# Minibinder variants against a putative transcriptional regulator

The target is a putative transcriptional regulator from Actinomycetes, and the sequence used may be one domain of it.

Target sequence: MRQLGALEAEVMGQLWSADRSHTVREVLDGLRISRDLAYTTVLSTMGNLLDKGYLTRVSEGRAHRYEPTLSRAEYAARLMREAMTHGGDEDLVLLRFVGELPEDQQTRLKDVLDTPVREPEPNKGHGPPDSGLSAE

Starting minibinder, 93 residues: SGLTEKEQLDIWMEENPDLVAEVVEEYGMAALAKSKLSDEQKKGVIAAFEKNGMNSKGFDAALKAADGDEEPVEAFFLTIRELLMKRFRAAQQ

Predicted structure:
Amino acid sequence: MRQLGALEAEVMGQLWSADRSHTVREVLDGLRISRDLAYTTVLSTMGNLLDKGYLTRVSEGRAHRYEPTLSRAEYAARLMREAMTHGGDEDLVLLRFVGELPEDQQTRLKDVLDTPVREPEPNKGHGPPDSGLSAE
Amino acid sequence: SGLTEKEQLDIWMEENPDLVAEVVEEYGMAALAKSKLSDEQKKGVIAAFEKNGMNSKGFDAALKAADGDEEPVEAFFLTIRELLMKRFRAAQQ
């Protein structure tokens, strides 16, 4: 996953903040609040994001609509993972990273890692419907 | 802080209008092959970019030729721009 350039990051910020998919014109309108940008500059930037796998698009009426393939949190987590592999010893990098987290985040991380996913029943039917969580 | 590759491409295209027109003419119909535009509209889109360049002026003229249908003009622009990016990268070597 390649890193974002400055304008690419601004485009992704617009799309991650939105509650729906956007056309190129809608992204342009949002960016023009603080910048003077040409339509084709935004279009080419969104094309690069498609090629990098950060966006998908669909045809709707007479235009394409774009939406992120990853949430903002998913993207941030991938950057963190990539940074971990650059340290040579991932276990050491992880130890240093976790040790530098605020204490409340360390506690939340520990809770997530220690949380069992199954109920203490002798035979799993489902939890919430749950082993019957269907879609994958 | 310097020019991005995309900004460099835009400058290079302005400096090489005959090459841009050649790529648009040569590959334009293939870039519109899956489009639902009429053949006359496809020729209009190609002519618009060939005459005006791969820029907002060309895009606006192409959009008029497509009766406001942004989808095929957008797809065309991105396809041809990628071909031109390849030519630009080759020229830098």
């Amino acid at each position: 996953m390649r890193q974002l350039g400055a304008l690419e990051a601004e485009v992704m910020g617009q799309l991650w903040s939105a509650d729906r998919s956007h056309t190129v014109r809608e992204v342009l309108d949002g960016l023009r609040i603080s910048r003077d940008l040409a339509y084709t500059t935004v279009l080419s930037t969104m094309g690069n994001l498609l090629d990098k796998g950060y966006l998908t698009r669909v045809s709707e009426g007479r235009a394409h609509r774009y939406e992120p393939t990853l949430s903002r949190a998913e993207y941030a987590a991938r950057l963190m993972r990539e940074a971990m592999t650059h340290g040579g010893d991932e276990d050491l990098v992880l130890l240093r990273f976790v040790g530098e987290l605020p204490e409340d985040q360390q506690t939340r991380l520990k809770d997530v890692l220690d949380t069992p996913v199954r109920e203490p029943e002798p035979n799993k039917g489902h939890g919430p419907p749950d082993s019957g969580l269907s879609a994958e | 802080s310097g020019l991005t590759e995309k900004e460099q491409l835009d400058i290079w295209m302005e400096e090489n209008p005959d090459l841009v027109a050649e790529v648009v003419e040569e590959y334009g119909m293939a870039a519109l092959a899956k489009s639902k535009l009429s053949d006359e509209q496809k020729k209009g889109v190609i002519a618009a970019f060939e005459k005006n360049g791969m820029n907002s002026k060309g895009f606006d003229a192409a959009l008029k030729a497509a009766d406001g249908d942004e989808e095929p003009v957008e797809a065309f622009f991105l396809t041809i721009r990628e071909l031109l990016m390849k030519r630009f990268r080759a020229a830098q070597q």

The target site has two neighbouring parts. A helix presents Y39, T40, L43, S44 and G47, while two strands and a loop present the more polar R57, S59, R62, A63 and H64. In the starting design, binder S56 and F59 on helix 4 and F77, L78 and R81 on helix 5 meet the target helix. Binder D67, D69, E70 and E71 gather around target R62.

All structures here are computed, and every outcome comes from comparing predicted interfaces, with nothing measured. Each variant is built on and compared with the reference, the best design so far, which is initially the starting design.

## 1. F77M

F77M, in binder helix 5, ranks lower than the reference. F77 rests against target T40 and L43, and with methionine the binder cannot be placed reliably. A flexible chain may cover this patch less well than a broad, rigid ring.

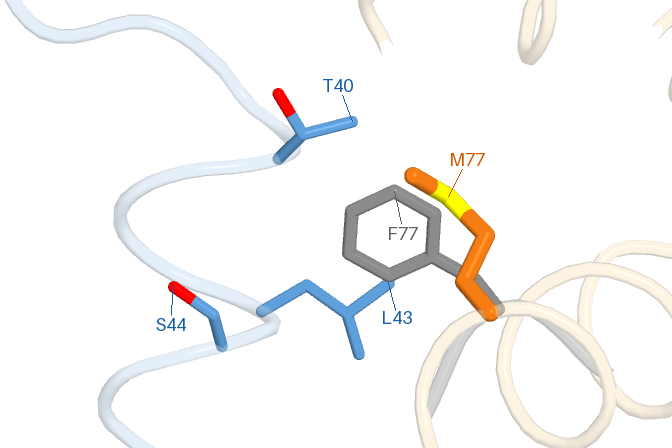
F77M overlaid on the reference pose, with the old side chain gray, the new one orange, and target T40, L43 and S44 blue. Throughout, dashed lines are the polar contacts of just the one model drawn; the discussion ignores those that don't recur across predictions.

## 2. F59R

F59R, in helix 4, is predicted to destabilize the complex. F59 spans target Y39, T40 and L43, whereas the variant has no dependable binding geometry. Placing a charge against this largely nonpolar surface is a plausible cost.

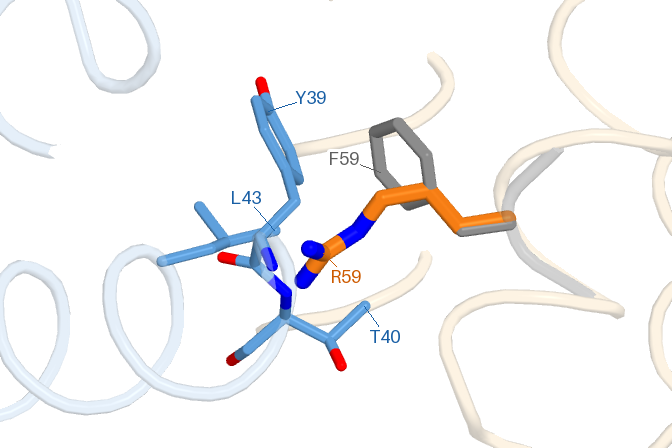
F59R on the reference pose, beside target Y39, T40 and L43.

## 3. R81L

R81L, in helix 5, underperforms in silico. R81 lies against target S44, and the variant's placement is uncertain. Leucine is shorter and cannot hydrogen bond through its side chain, so it may be a poorer partner for serine.

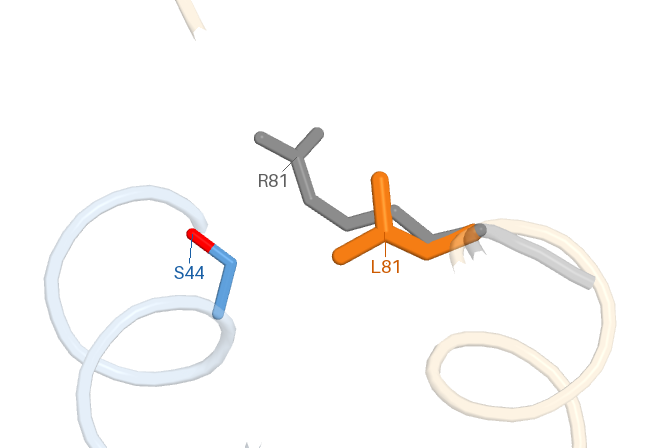
R81L on the reference pose, with target S44.

## 4. L78Y

With L78Y, in helix 5, predicted affinity decreases. L78 fits against target L43 and G47, where glycine lets a side chain approach the helix closely. Tyrosine may be too bulky there, though the modelled complex is too uncertain to confirm this.

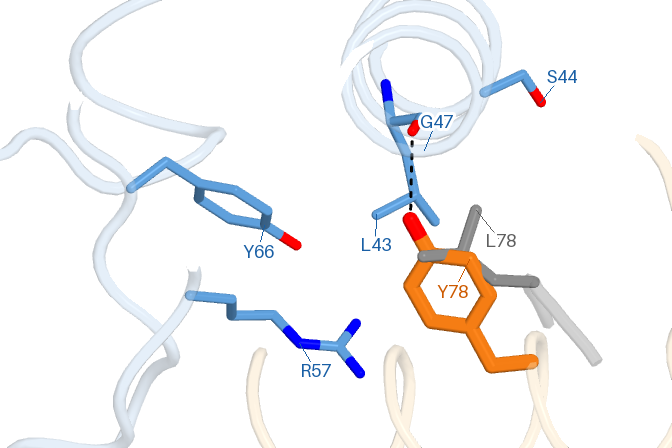
L78Y with target L43, S44, G47, R57 and Y66.

## 5. G68S and E71D

Combining G68S, in the loop before helix 5, with E71D near that helix's start gives a variant that ranks lower. G68 only grazes target R62. E71 hydrogen bonds to target S59 and H64 and pairs its backbone with that of R62. No reliable arrangement emerges for the variant, and either edit could be responsible.

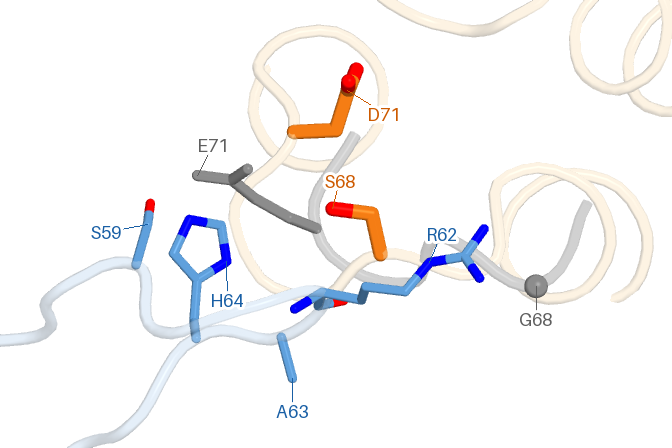
G68S and E71D on the reference pose, near target S59, R62, A63 and H64.

## 6. A75I and L78D

A75I and L78D, both in helix 5, are together predicted to destabilize the complex. A75 scarcely reaches target H64, while L78 covers target L43 and G47. The new contacts are unresolved. A carboxylate on that nonpolar patch is a reasonable suspect, but its effect cannot be separated from the isoleucine's.

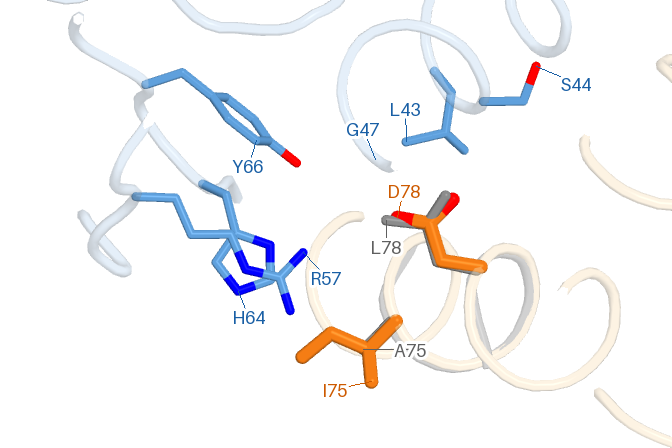
A75I and L78D on the reference pose, near target L43, G47, R57 and H64.

## 7. N55L and E82Y

The loop edit N55L, paired with E82Y in helix 5, underperforms in silico. N55 brushes target T40, and E82 sits near the like charge of target D51. Removing that possible repulsion might seem helpful, yet the variant finds no convincing position. The contacts do not show why.

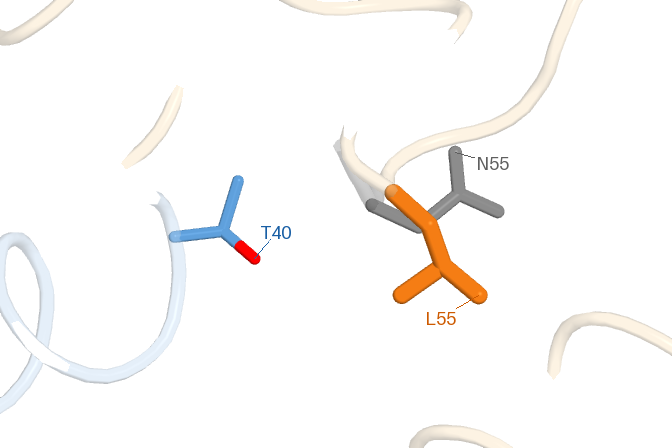
N55L beside target T40.

## 8. E74D and L78K

Predicted affinity decreases with E74D and L78K in helix 5. E74 leans on target L43 and H64, and L78 on L43 and G47. The variant's docking is uncertain. Shortening one side chain and charging the other could each disturb the packing around target L43.

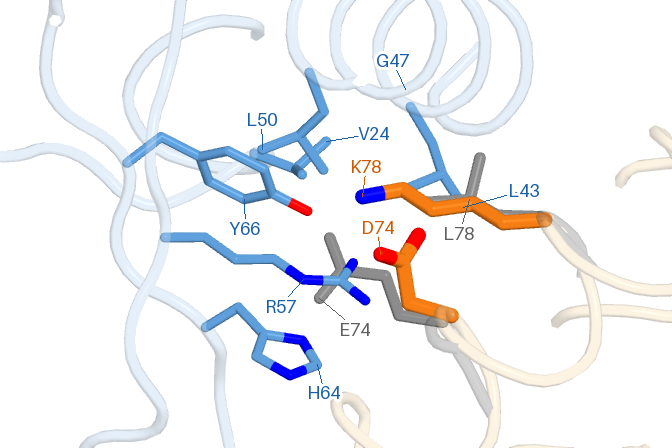
E74D and L78K on the reference pose, near target L43, G47, H64 and Y66.

## 9. A75D

A75D, in helix 5, ranks far higher and becomes the reference. Where alanine hardly met target H64, aspartate both packs against it and hydrogen bonds to it, and adds a salt bridge to target R57. The gain probably comes from giving two neighbouring polar side chains a single acidic partner within reach of both.

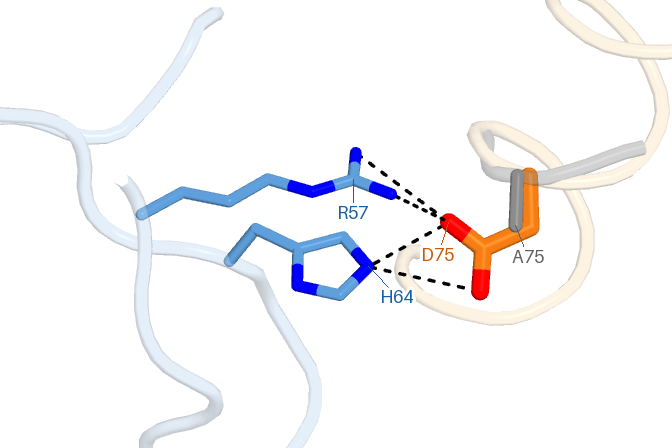
A75D with target R57 and H64.

## 10. F59I

F59I ranks about level with the reference and is not kept. Isoleucine retains the packing against target Y39 and T40 but loses L43, and binder S56 loses a hydrogen bond to T40. Set beside the arginine variant, this suggests that hydrophobic character matters more here than the ring itself.

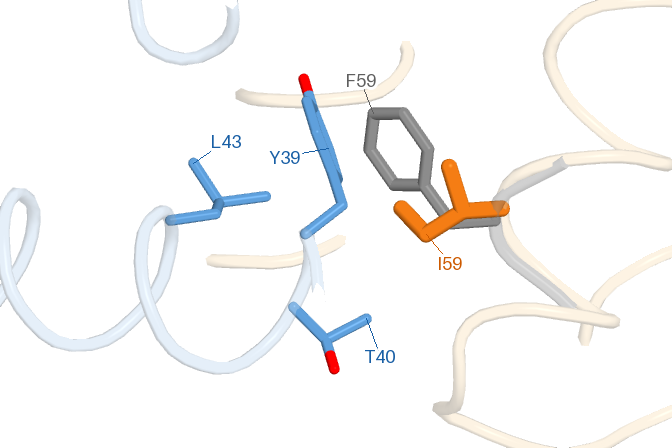
F59I with target Y39, T40 and L43.

## 11. E71D

With E71D alone, predicted affinity decreases sharply. Aspartate preserves the hydrogen bond to target S59, the backbone pairing with R62 and the packing against A63 and H64. It even adds contact with R62 and hydrogen bonds to the backbone of A63 and H64. These contacts do not explain the drop, a reminder that more contacts need not mean a better design.

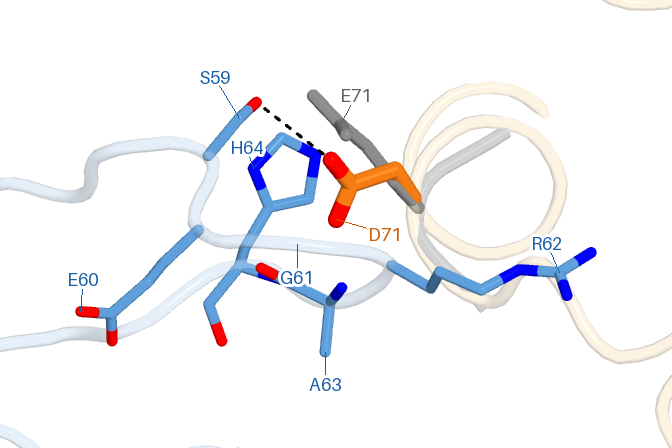
E71D beside the target segment from S59 to H64.

## 12. S56D

S56D, in helix 4, outperforms the reference in silico and is carried forward with A75D. Serine's hydrogen bonds all involve target T40. Aspartate still bonds to the T40 side chain, engages the backbone of both Y39 and T40, and nestles against A38 and Y39.

Backbone NH groups exposed at the start of a helix suit a carboxylate, which may explain the gain. It comes despite the loss of the salt bridge between binder E70 and target R25.

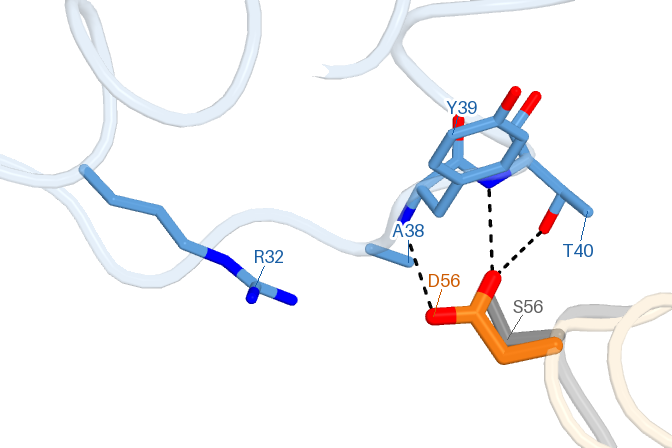
S56D with target R32, A38, Y39 and T40.

## 13. L78F

L78F is predicted to destabilize the complex. Phenylalanine touches the same target residues as leucine, L43 and G47, so the larger ring gains no new partner. Since tyrosine also ranks lower, this spot seems to prefer leucine's size and shape to an aromatic ring.

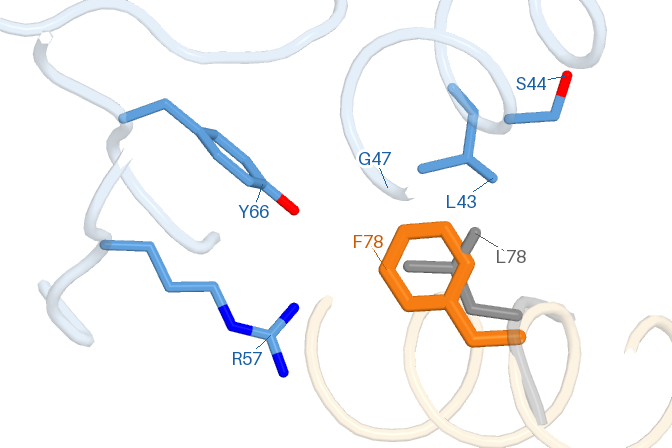
L78F with target L43, S44, G47, R57 and Y66.

## 14. D75A

The reversion D75A ranks far lower. The salt bridge to target R57 and this position's contacts with H64 disappear, leaving alanine without a lasting partner. Binder E71 and E74 pick up hydrogen bonds to target H64 while losing some packing, which evidently does not compensate. The value of D75 therefore holds with D56 present.

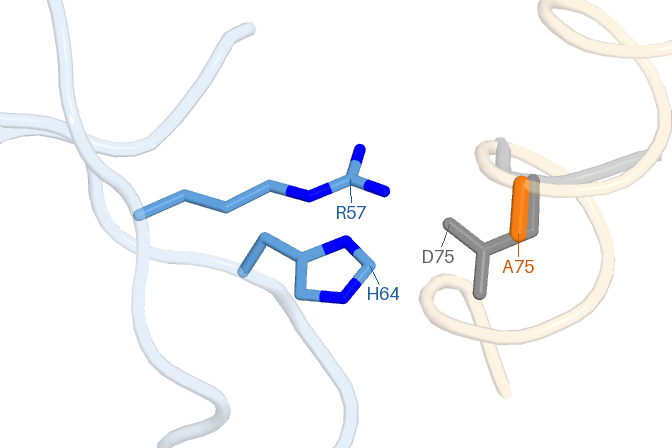
D75A with target R57 and H64.

## 15. D67Q and F77S

D67Q and F77S together underperform in silico by a wide margin. In the reference, loop residue D67 hydrogen bonds through its backbone to target R62, and F77 covers target T40 and L43. The variant yields no trustworthy complex. Losing the ring is a likely contributor, given F77M, although D67Q may share the cost.

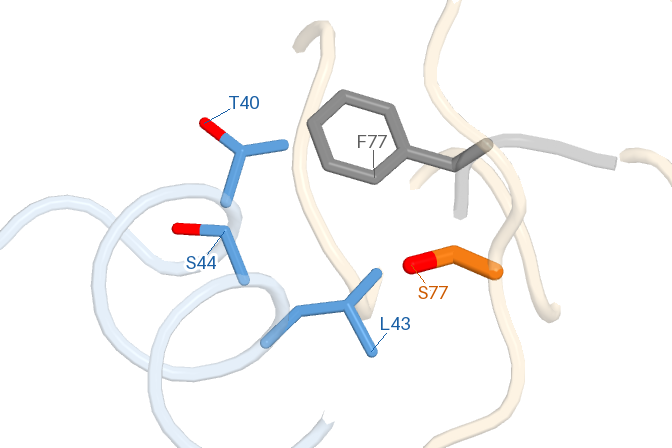
F77S on the reference pose, near target T40, L43 and S44.

## 16. D67H and L78F

With D67H and L78F, predicted affinity decreases. H67 maintains the backbone hydrogen bond to target R62, and F78 reaches target R57 as well as L43 and G47. L78F already ranks lower by itself, so this result says little about the histidine.

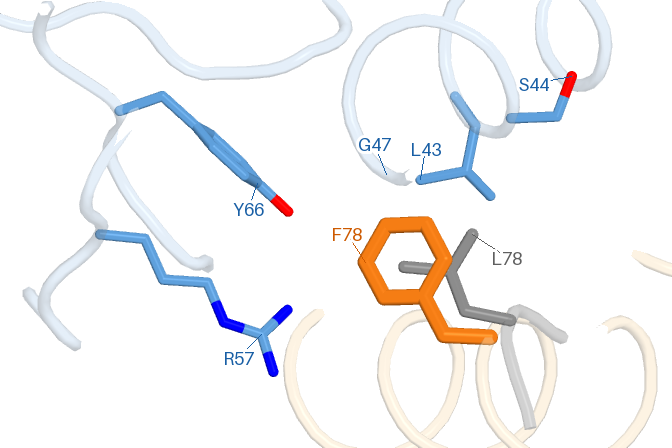
L78F among target L43, S44, G47, R57 and Y66.

## 17. D67Y and R81V

D67Y with R81V is predicted to destabilize the complex greatly. The original residues contact target R62 and S44 respectively, and the variant's position is too uncertain to assign new contacts. Valine may fall short of S44, and tyrosine removes an acid near R62, but neither effect is isolated.

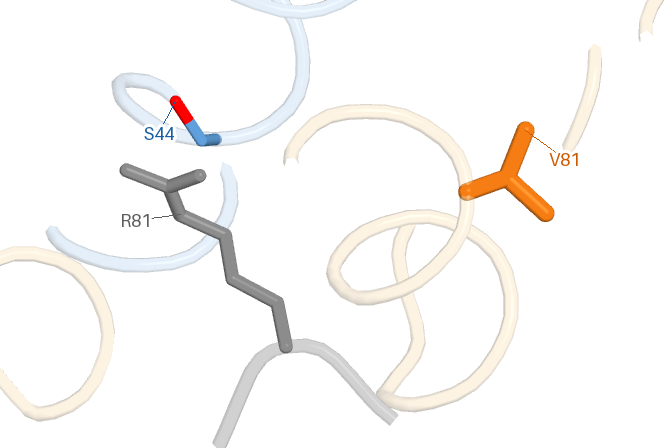
R81V on the reference pose, with target S44.

## 18. D56S and G58A

D56S and G58A, both in helix 4, together rank lower. Serine keeps the hydrogen bonds to target Y39 and T40 but gives up the packing against A38 and Y39. Position 58 has no persistent target contact either way, and binder E70 regains its salt bridge to target R25. The result agrees with a preference for D56, though G58A could also contribute.

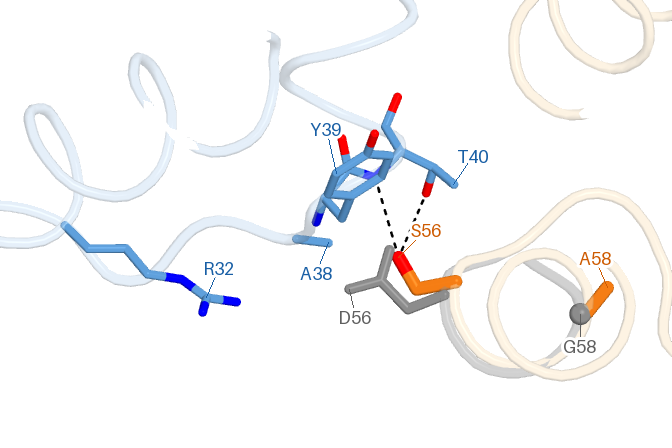
D56S and G58A with target R32, A38, Y39 and T40.

## 19. K6D and E71S

With K6D in helix 1 and E71S in helix 5, predicted affinity increases, and both edits are kept. K6 forms a salt bridge with target E8 and touches N48, whereas D6 hydrogen bonds to N48. S71 loses the glutamate's contacts with target S59 but retains the backbone pairing with R62 and the packing against A63 and H64. Binder E70 gains a hydrogen bond to target Y39.

Neither edit can be credited alone. The bond to target S59 appears dispensable in this combination, and serine's presence argues against blaming the E71D result on length alone.

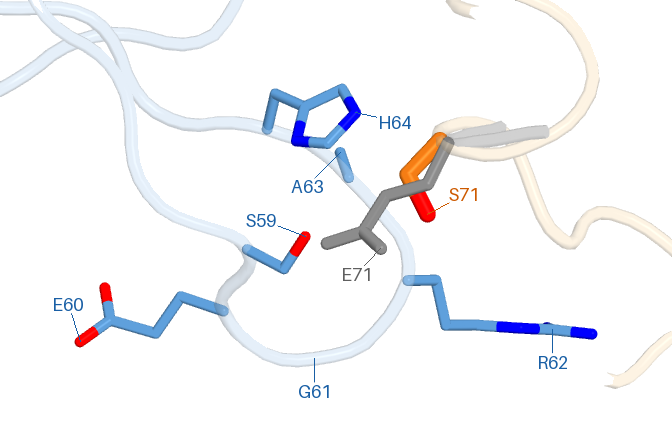
E71S beside the target segment from S59 to H64.

## The design and its interface

The best design overall carries K6D, S56D, E71S and A75D. It ranks far higher than the start, and its interface is predicted with confidence.

Final sequence: SGLTEDEQLDIWMEENPDLVAEVVEEYGMAALAKSKLSDEQKKGVIAAFEKNGMNDKGFDAALKAADGDESPVEDFFLTIRELLMKRFRAAQQ

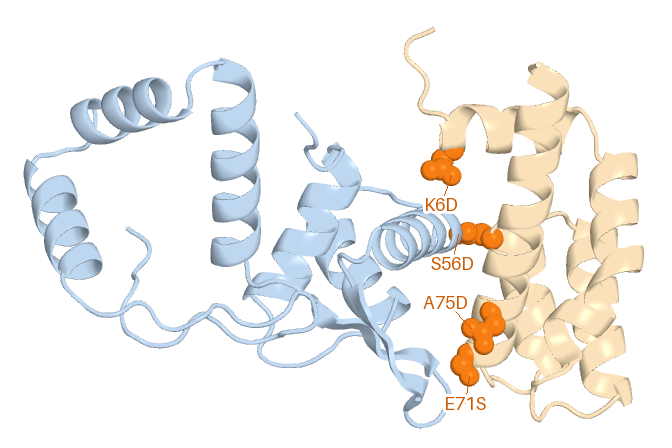
The final complex, with the target pale blue, the binder pale orange and side chains that differ from the start as orange spheres.

The predictions favor a hydrophobic centre flanked by well-placed acids. The strongest evidence is for aspartate at binder position 75, facing target R57 and H64. Next is aspartate at 56, meeting the start of the target helix around A38, Y39 and T40.

Between them, binder F59, F77 and L78 surround target L43. The favored choices are a hydrophobic residue at 59, where isoleucine does about as well, phenylalanine at 77 and leucine at 78. Binder R81, which hydrogen bonds to target S44 in the final model, is also worth retaining.

At the target loop, binder positions 67, 70 and 71 hold R62 through their backbones. Serine at 71 is favored in combination with aspartate at 6. In the final model, binder E74 bonds to target Y66 and binder E70 to target Y39 and R25, although the R25 salt bridge comes and goes without tracking rank.

The predictions argue against alanine at 75, aspartate at 71, arginine at 59, methionine at 77, leucine at 81 and aromatic rings at 78. Charges at 78 and replacements at 67 also call for caution, though they appear only alongside other edits.